Mutating a nanobody against a DinB-like protein

The target is a DinB-like domain-containing protein from Actinomycetota.

Target sequence: MYDLTRATDVASLATEHAVEYADLLLTDSPKLRQRPAPEVWSPLEYACHMRDVLFVQRERALAARRWDTPEATPMGRDERVEHDGYADQRPSDVGRQLRDAAQLFANVLDRLKDEDWERTLIYSFPQRQERSVRWLALHTLHELRHHLRDMHLQLDS

Starting nanobody, numbered sequentially along the chain: QVQLVESGGGLVQPGGSLRLSCAASGFTLSKYLVNWYRQVPGQGLEWVTSIFTDGFTIYADSVKGRFTVSRDNPKSTVSLQMNSLKPEDTGVYYCMARDPKNTRYRHWGQGTQVTVSS

A model of the two together, with the target as the first chain:
């Protein structure tokens, strides 16, 4: 369970985590593109995923501000890996894009008024449920941390 | 003048402990992400641990459960407590401070030698 009182910390922390992702993507290692198993993403694919999560979460926060409890449609996480060619992207480009995505997400969060944080959306993961913008922000940070650990572990091995 | 200075290295027997310190002067370390790396003989530079400005930490598998990183923001220091040391932990340990708002510059310490040997 997330501590919703910490939601206002997410803007600066998301930007901070994006810097670590970008630094890891500059590692001169073939492991950046290697899946440890067919069903487990490579570090580069995780970074592409988190870049895209940041863009999608930004739009979800904006939608919750405009409309009462809008639907957050699934982003197509597995389809994007193939359709957007994650494995073929350049790590330095992904790092720059991820930092920009985090800054854009942070800008939306920093401009939320107190009442905006309490607005809700229908979120589909792990199951379809009404969630606050506070929850959305903290969930985004949780995902950044989770996959940063995955990247470090794969690059360290 | 902006400086990071590591201290606390030395010679220790296997199973022993050391506490490294990374102290900043000329800047406020509390605003910085801090990474620890080590240069292990015969190998390249190896990431050891990261500590974020809010105290969130991640560790390399090789040190998890044995090493603990912490920060004391009022004192502008980061510490690395190293327990159950093994010969493969031998190396020069560096701290590196990263300003999340200024991606161009990294502040490195000079390194401190850790030697784990009988």
């Amino acid at each position: 369970m997330y501590d919703l009182t910490r939601a206002t910390d997410v803007a600066s922390l998301a930007t901070e985590h994006a810097v670590e992702y970008a630094d890891l993507l500059l590692t001169d290692s073939p492991k950046l593109r290697q899946r440890p198993a067919p069903e487990v993403w490579s570090p580069l694919e995780y970074a592409c995923h988190m870049r895209d999560v940041l863009f999608v979460q930004r739009e979800r926060a904006l939608a919750a501000r405009r409309w009462d409890t809008p639907e957050a449609t699934p982003m197509g996480r597995d389809e994007r890996v193939e359709h957007d060619g994650y494995a073929d992207q350049r790590p330095s480009d992904v790092g720059r894009q991820l930092r920009d995505a985090a800054q854009l997400f942070a800008n939306v969060l920093d401009r939320l008024k107190d009442e905006d944080w309490e607005r809700t959306l229908i979120y589909s993961f792990p199951q379809r449920q009404e969630r606050s913008v506070r929850w959305l922000a903290l969930h985004t940070l949780h995902e950044l941390r989770h996959h940063l650990r995955d990247m470090h572990l794969q690059l360290d091995s | 003048q902006v400086q990071l200075v590591e201290s606390g290295g030395g010679l220790v027997q296997p199973g022993g402990s050391l506490r490294l310190s990374c102290a900043a002067s000329g800047f406020t370390l509390s605003k910085y992400l801090v990474n620890w790396y080590r240069q292990v003989p015969g190998q390249g530079l190896e990431w050891v641990t990261s500590i974020f400005t809010d105290g969130f930490t991640i560790y390399a598998d090789s040190v998890k459960g044995r090493f603990t990183v912490s920060r004391d923001n009022p004192k502008s220091t980061v510490s690395l407590q190293m327990n159950s040391l093994k010969p493969e932990d031998t190396g020069v340990y560096y701290c590196m401070a990263r300003d999340p708002k200024n991606t161009r510059y990294r502040h490195w310490g000079q390194g401190t030698q850790v030697t784990v040997s009988s």

Every structure and every effect on binding described here comes from computation, not experiment.

Round 1. What impact do L33R, F52Y and P100K together have on the starting nanobody's binding strength?

Prediction: Binding strength decreases sharply. The binder's Leu33 in CDR1, Phe52 in CDR2 and Pro100 in CDR3 all start out against target Glu16, with Phe52 also touching His17, Glu20 and Leu148. The variant cannot be placed reliably, so the cause is unclear, although the long, charged side chains may fit poorly despite the acidic surroundings. The starting nanobody remains the working design.

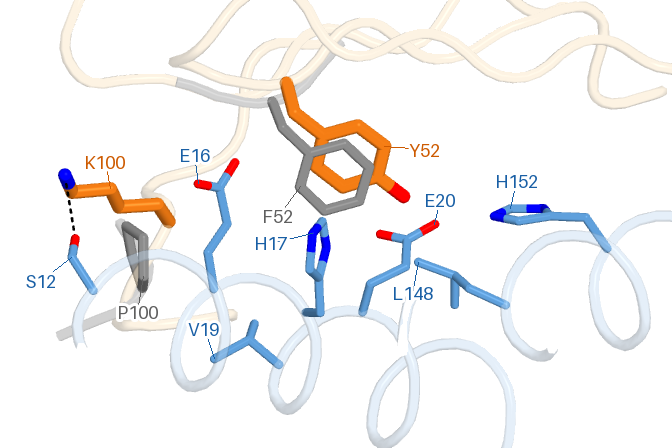
F52Y and P100K near target Glu16, His17 and Glu20, with old side chains in gray, new ones in orange and target residues in blue. Throughout, dashed lines are the polar contacts of just the one model drawn; the text counts only contacts that most of the models share.

Round 2. Does R98L impair binding to the target?

Prediction: No, it improves binding. In CDR3, Arg98 touches target Val19 and forms a salt bridge with Asp23. Leucine gives up the bridge but rests against Val19, Glu20 and Asp23, while binder Thr103 gains contact with Val19. A compact hydrophobic side chain may suit this stretch of helix, especially as binder Arg106 already pairs with Asp23. R98L joins the working design.

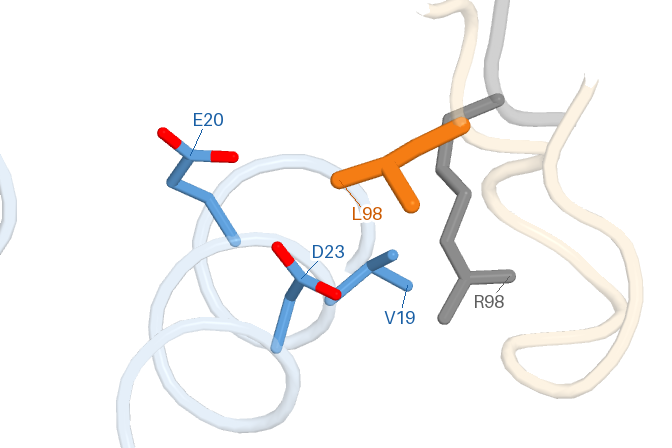
R98L beside target Val19, Glu20 and Asp23.

Round 3. Could you tell me whether P100V improves affinity?

Prediction: No, affinity is steady. Binder Pro100 now only grazes target Glu16 and Val19. Valine makes fuller contact with Val19, and framework Trp47 picks up target Asp156, but neither brings a clear benefit. Proline stays.

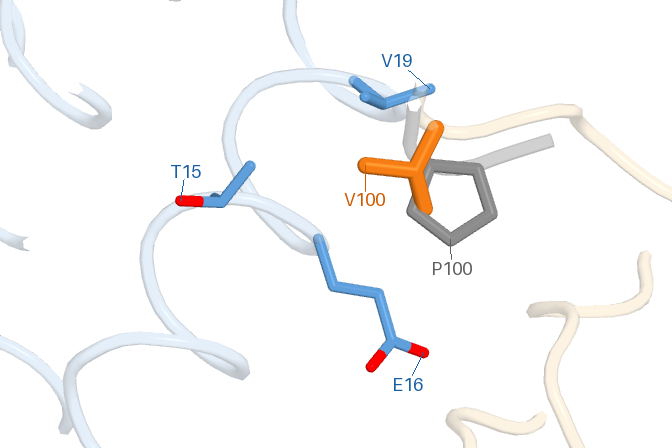
P100V near target Thr15, Glu16 and Val19.

Round 4. Do L33F, D54N and F56Q make the nanobody a weaker binder?

Prediction: Yes, a much weaker binder. In the working design, Leu33 lies against target Glu16 and Glu20. In CDR2, Asp54 touches target Leu13 and pairs with Arg145, and Phe56 leans on Arg145 and Arg149. No dependable pose emerges for the variant. Losing both a negative charge and an aromatic ring beside those arginines could be costly, as could the extra bulk at 33. None is kept.

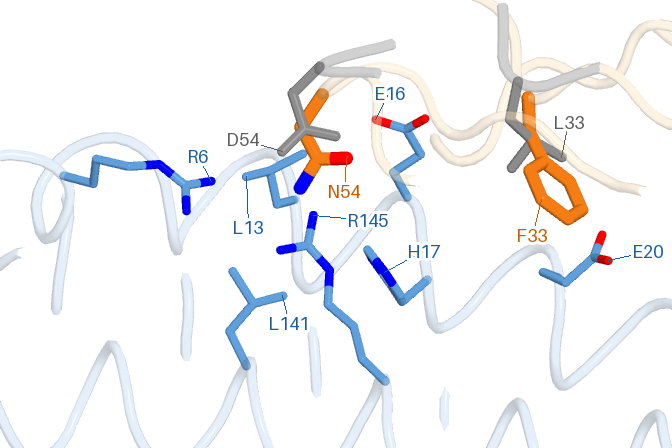
L33F and D54N near target Leu13, Glu16, Glu20 and Arg145, with the variant overlaid on the earlier design's pose.

Round 5. How do I58L, L98R and T103P affect binding strength?

Prediction: Binding strength is essentially unaffected. At CDR2 position 58, leucine keeps isoleucine's contacts with target Leu148 and Arg149 but not His152. Arg98 trades leucine's packing for the old bridge to target Asp23. Pro103 touches target Val19 but lacks threonine's hydrogen bond to Arg99, and binder Leu33 loses Glu16 and Glu20. The contacts do not explain why undoing R98L costs nothing overall here. The working design is unchanged.

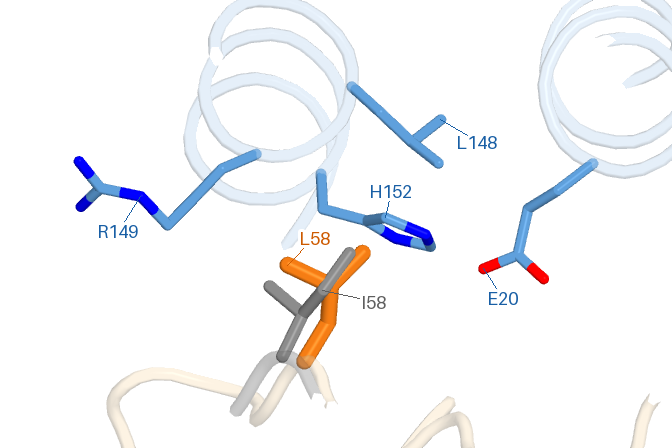
I58L near target Leu148, Arg149 and His152.

Round 6. Does F52Y on its own impair binding?

Prediction: Yes, binding is impaired. Tyrosine keeps phenylalanine's contacts with target Glu16, His17, Glu20 and Leu148 and adds a hydrogen bond to Glu20, while binder Trp47 gains a backbone hydrogen bond to Asp156. However, binder Ser50 loses its bond to Glu20, Ile58 loses Leu148, and Thr103 loses its bond to Arg99. With these neighbours, the added hydroxyl seems to disturb more than it contributes. Phe52 stays for this round.

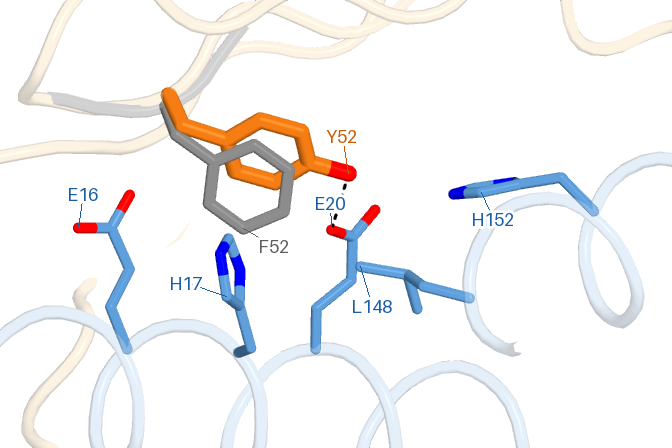
F52Y among target Glu16, His17, Glu20 and Leu148.

Round 7. Would you say that R106K improves affinity?

Prediction: No, affinity is steady. Lysine at this CDR3 position makes the same salt bridge to target Asp23 as arginine, suggesting that either positive side chain serves. The mutation is not adopted.

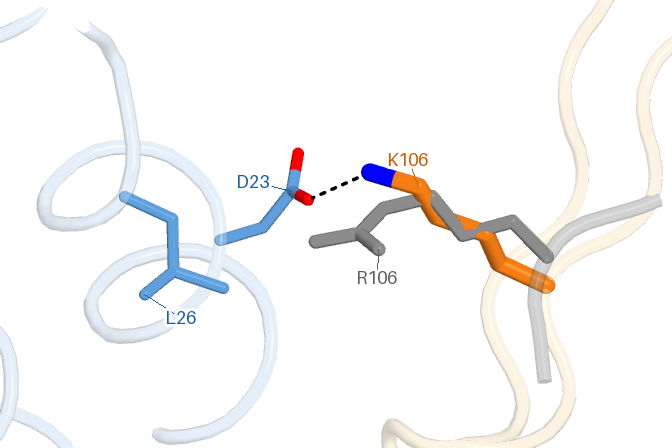
R106K near target Asp23 and Leu26.

Round 8. Is the nanobody a weaker binder with F52D, D54L and T103N?

Prediction: Yes, far weaker. The variant has no trustworthy pose. Aspartate replaces the binder's ring at 52 with a negative charge near target Glu16 and Glu20, leucine at 54 cannot pair with target Arg145, and asparagine replaces the threonine that meets Val19 and Arg99. Charge repulsion and lost packing are plausible causes, though the effects cannot be separated. All are discarded.

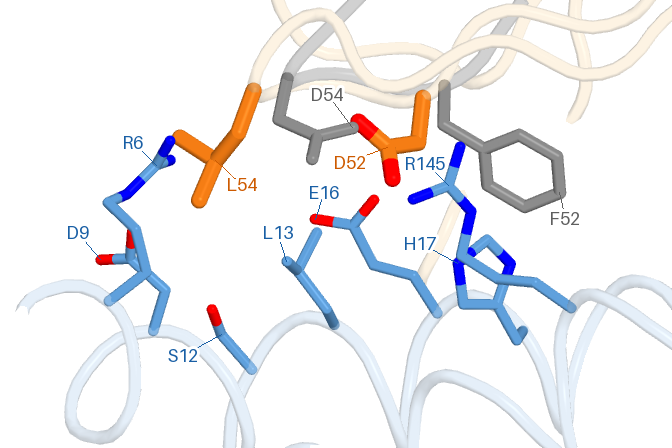
F52D and D54L near target Leu13, Glu16, His17 and Arg145.

Round 9. What does T103I do to binding strength?

Prediction: Binding strength is about the same. Binder Thr103 touches target Val19 and Arg99 and hydrogen bonds to the latter. Isoleucine lets go of Arg99 and lies against Val19 and Ala22, apparently an even exchange of polar for hydrophobic contact. Threonine is retained.

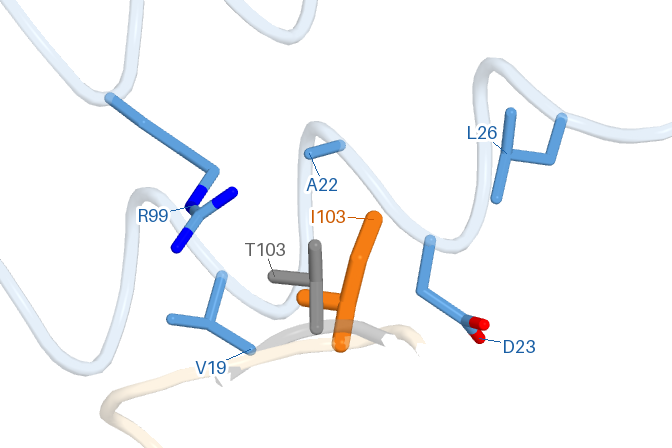
T103I near target Val19, Ala22 and Arg99.

Round 10. Do the CDR2 mutations S50N, F52L and T53I impair binding?

Prediction: Yes, severely. Asn50 keeps serine's hydrogen bond to target Glu20 and adds one to His152, but Leu52 holds only His17 of the patch phenylalanine covered. Ile53 retains the backbone bond and packing with target Glu16, yet lacks threonine's hydroxyl for side-chain bonding. Binder Leu33 and Leu98 lose Glu20, and binder Asp54 comes close to the like-charged Glu16. Thinner packing and poorer charge placement probably both contribute. The working design stands.

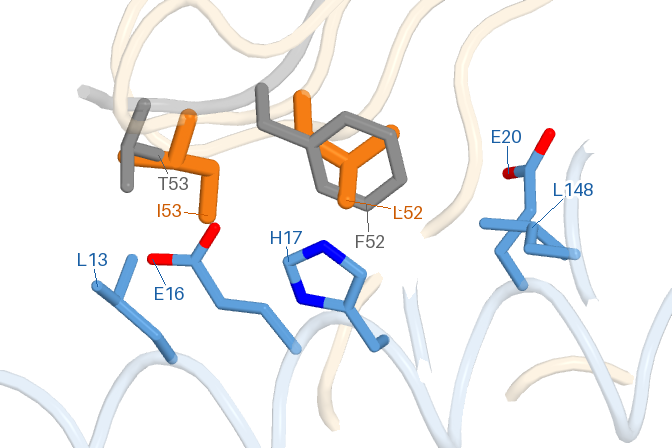
F52L and T53I near target Glu16, His17, Glu20 and Leu148.

Round 11. Could you tell me whether T53K, F56W and L98Y improve affinity?

Prediction: No, affinity drops steeply. Each enlarges a binder side chain already in contact: Thr53 with target Glu16, Phe56 with Arg145 and Arg149, and Leu98 with Val19, Glu20 and Asp23. Crowding is a reasonable guess, but the variant's placement is too uncertain to confirm it. None is carried forward.

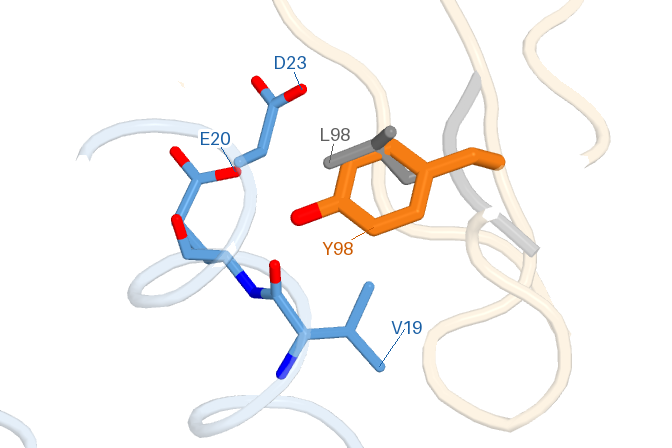
L98Y near target Val19, Glu20 and Asp23, with the variant overlaid on the earlier design's pose.

Round 12. Do L33I, D54G and D99F make the nanobody a weaker binder?

Prediction: Yes, a much weaker binder. Ile33 only skims target Glu16, Val19 and Glu20, where leucine sat firmly against the glutamates. Gly54 gives up target Leu13 and the Arg145 salt bridge. In CDR3, Asp99 only brushed target Val19, and phenylalanine finds no lasting partner. Binder Ser50, Phe52 and Leu98 also shed contacts, and gains by framework Glu46 and Trp47 evidently do not compensate. The mutations are dropped.

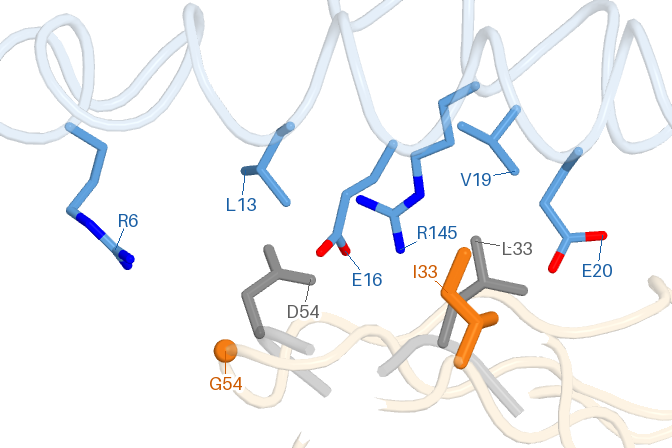
L33I and D54G near target Leu13, Glu16, Glu20 and Arg145.

Round 13. What impact do T53E, D54F and Y59L have on binding strength?

Prediction: Binding strength decreases greatly. The binder's Glu53 would bring a negative charge to target Glu16, where threonine donated a hydrogen bond, and Phe54 removes the charge that paired with target Arg145. Tyr59, also in CDR2, had only faint contact with target Leu153. Mismatched charges may be responsible, but there is no credible pose to check. The working design is unchanged.

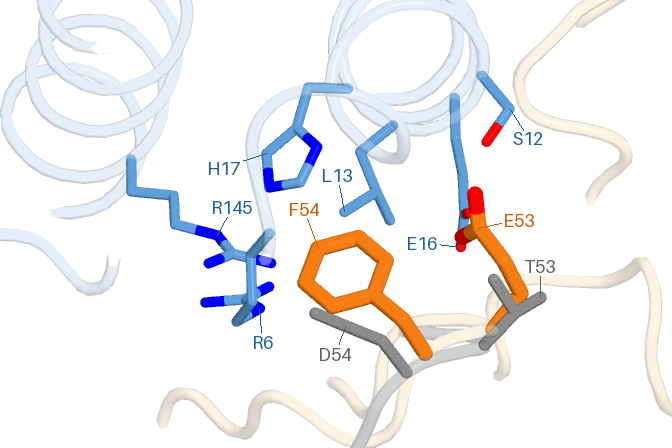
D54F and T53E near target Leu13, Glu16 and Arg145, with the variant overlaid on the earlier design's pose.

Round 14. Does T103W impair binding?

Prediction: No; binding is left intact. Tryptophan spreads over target Val19, Ala22, Leu26 and Arg99, but threonine's hydrogen bond to Arg99 disappears and binder Leu98 loses Glu20. The site appears to have room for bulk without rewarding it, and Thr103 stays.

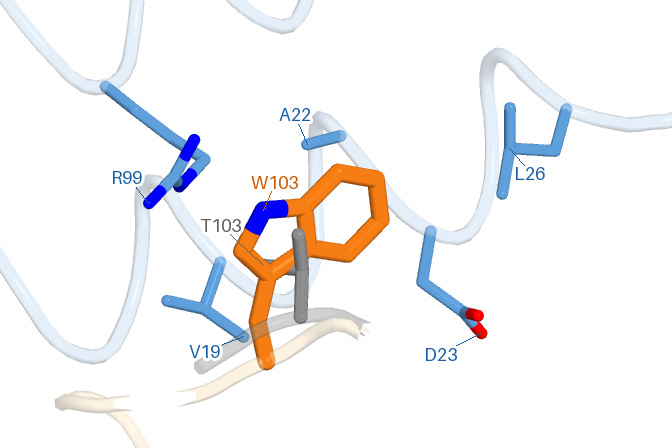
T103W near target Val19, Ala22, Leu26 and Arg99.

Round 15. Would you say that Y59Q improves affinity?

Prediction: No, affinity is steady. Like the tyrosine it replaces, the binder's glutamine scarcely reaches target Leu153, so this side chain probably contributes little. Tyr59 is kept.

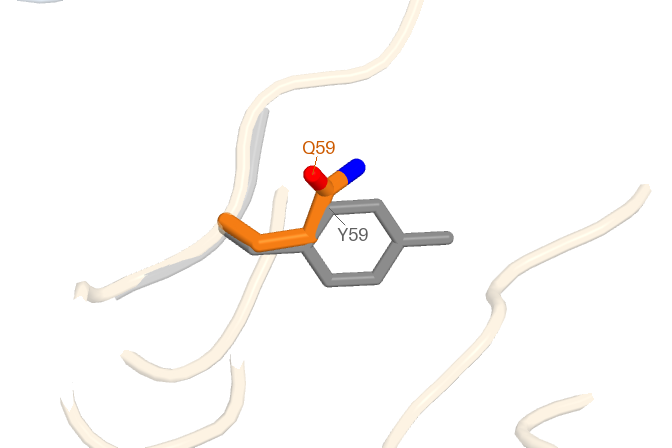
Y59Q, with no target residue close enough to be drawn.

Round 16. Is the nanobody a weaker binder with F52Y, T53S and F56Y?

Prediction: Yes, a weaker binder. Tyr52 again adds a hydrogen bond to target Glu20, but binder Asn35 loses its own, and Ile58 again loses Leu148. Ser53 preserves threonine's hydrogen bonds to target Glu16 without its packing, and Tyr56 touches Arg145 but no longer Arg149. These conservative mutations seem to loosen the fit, and none is kept.

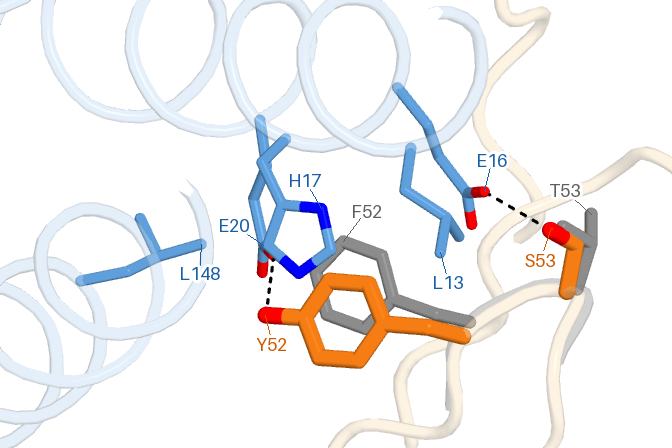
F52Y and T53S near target Glu16, His17, Glu20 and Leu148.

Round 17. How do F52Y, I58L and R106K together affect binding strength?

Prediction: Binding strength increases. Tyr52 covers phenylalanine's patch and hydrogen bonds to target Glu20. Leu58 gives up His152 but holds Leu148 and Arg149, while Lys106 both pairs with and lies against Asp23. In the framework, Leu45 forms a backbone-to-backbone hydrogen bond with target Ser157, Glu46 meets Asp156, and Trp47 meets Arg149. Binder Leu33 loses Glu16, Leu98 loses Glu20, and Ser50 loses its bond to Glu20.

Leucine at 58 may accommodate Tyr52 better than isoleucine, which lost Leu148 in rounds 6 and 16. That pairing is not tested by itself, so the credit belongs to the combination. All three mutations enter the working design.

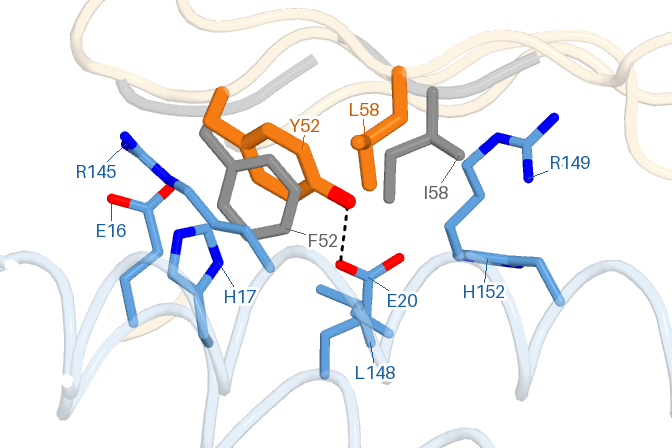
F52Y and I58L near target Glu20, Leu148, Arg149 and His152.

Round 18. Does P100R impair binding?

Prediction: Yes, binding is badly impaired. Binder Pro100 rests against target Glu16, and with arginine there the complex cannot be modelled with any certainty. Valine was tolerated at this position, whereas the lysine-containing variant of round 1 also fared badly. This suggests a spot suited to compact, uncharged side chains, even with a glutamate nearby. Proline stays.

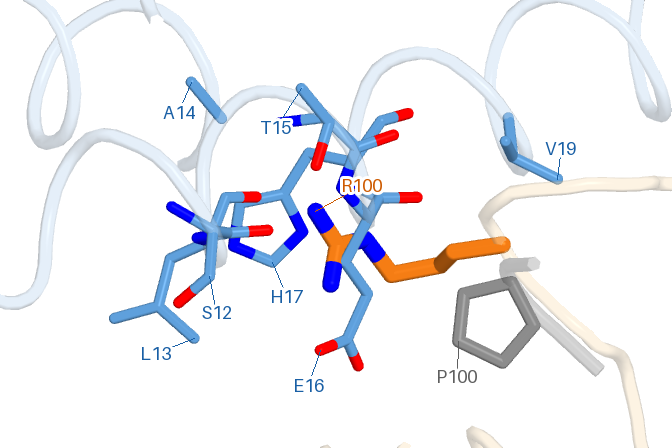
P100R near target Thr15, Glu16 and Val19, with the variant overlaid on the earlier design's pose.

The best design overall comes from round 17 and carries F52Y, I58L, R98L and R106K. Its modelled interface is confident, and it is predicted to bind far better than the starting nanobody.

Final sequence: QVQLVESGGGLVQPGGSLRLSCAASGFTLSKYLVNWYRQVPGQGLEWVTSIYTDGFTLYADSVKGRFTVSRDNPKSTVSLQMNSLKPEDTGVYYCMALDPKNTRYKHWGQGTQVTVSS

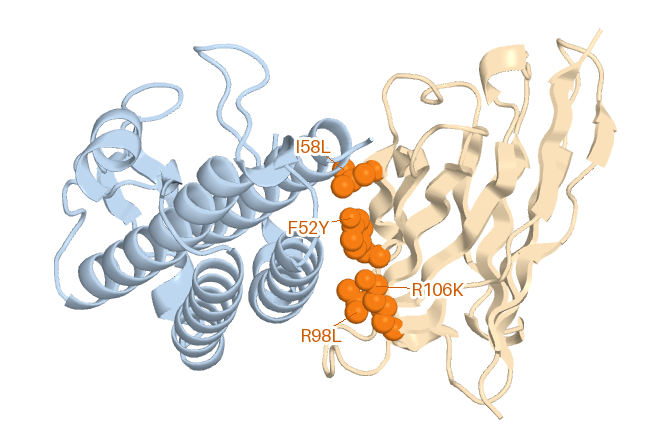
The final complex, with the target in pale blue, the binder in pale orange and the side chains that differ from the start as orange spheres.

What does this target want from a binder? The predictions favor an aromatic ring at binder position 52, spanning target Glu16, His17, Glu20 and Leu148, with tyrosine paying off only alongside Leu58 and Lys106. Around it, they favor Thr53 bonding to Glu16, Leu33 and Asn35 meeting Glu20, and Asp54 and Phe56 engaging Arg145. The case for keeping Leu33, Thr53, Asp54 and Phe56 rests on combined mutations, so their individual importance is uncertain.

In CDR3, the predictions favor leucine at 98 against target Val19 and Asp23, a positive charge at 106 for Asp23, and a small nonpolar residue at 100. The side chains at 103 and 59 have more latitude. Near the target's C-terminus, the final model uses binder Leu45 and Trp47 for backbone hydrogen bonds, Trp47 and Leu58 for packing, and Tyr59's backbone and Asp61's charge to hold Arg149.

The predictions argue against long positive side chains at 100, losing the ring at 52 or the acid at 54, and placing negative charge beside target Glu16 and Glu20. They favor a new hydrogen bond only when the surrounding side chains can accommodate it.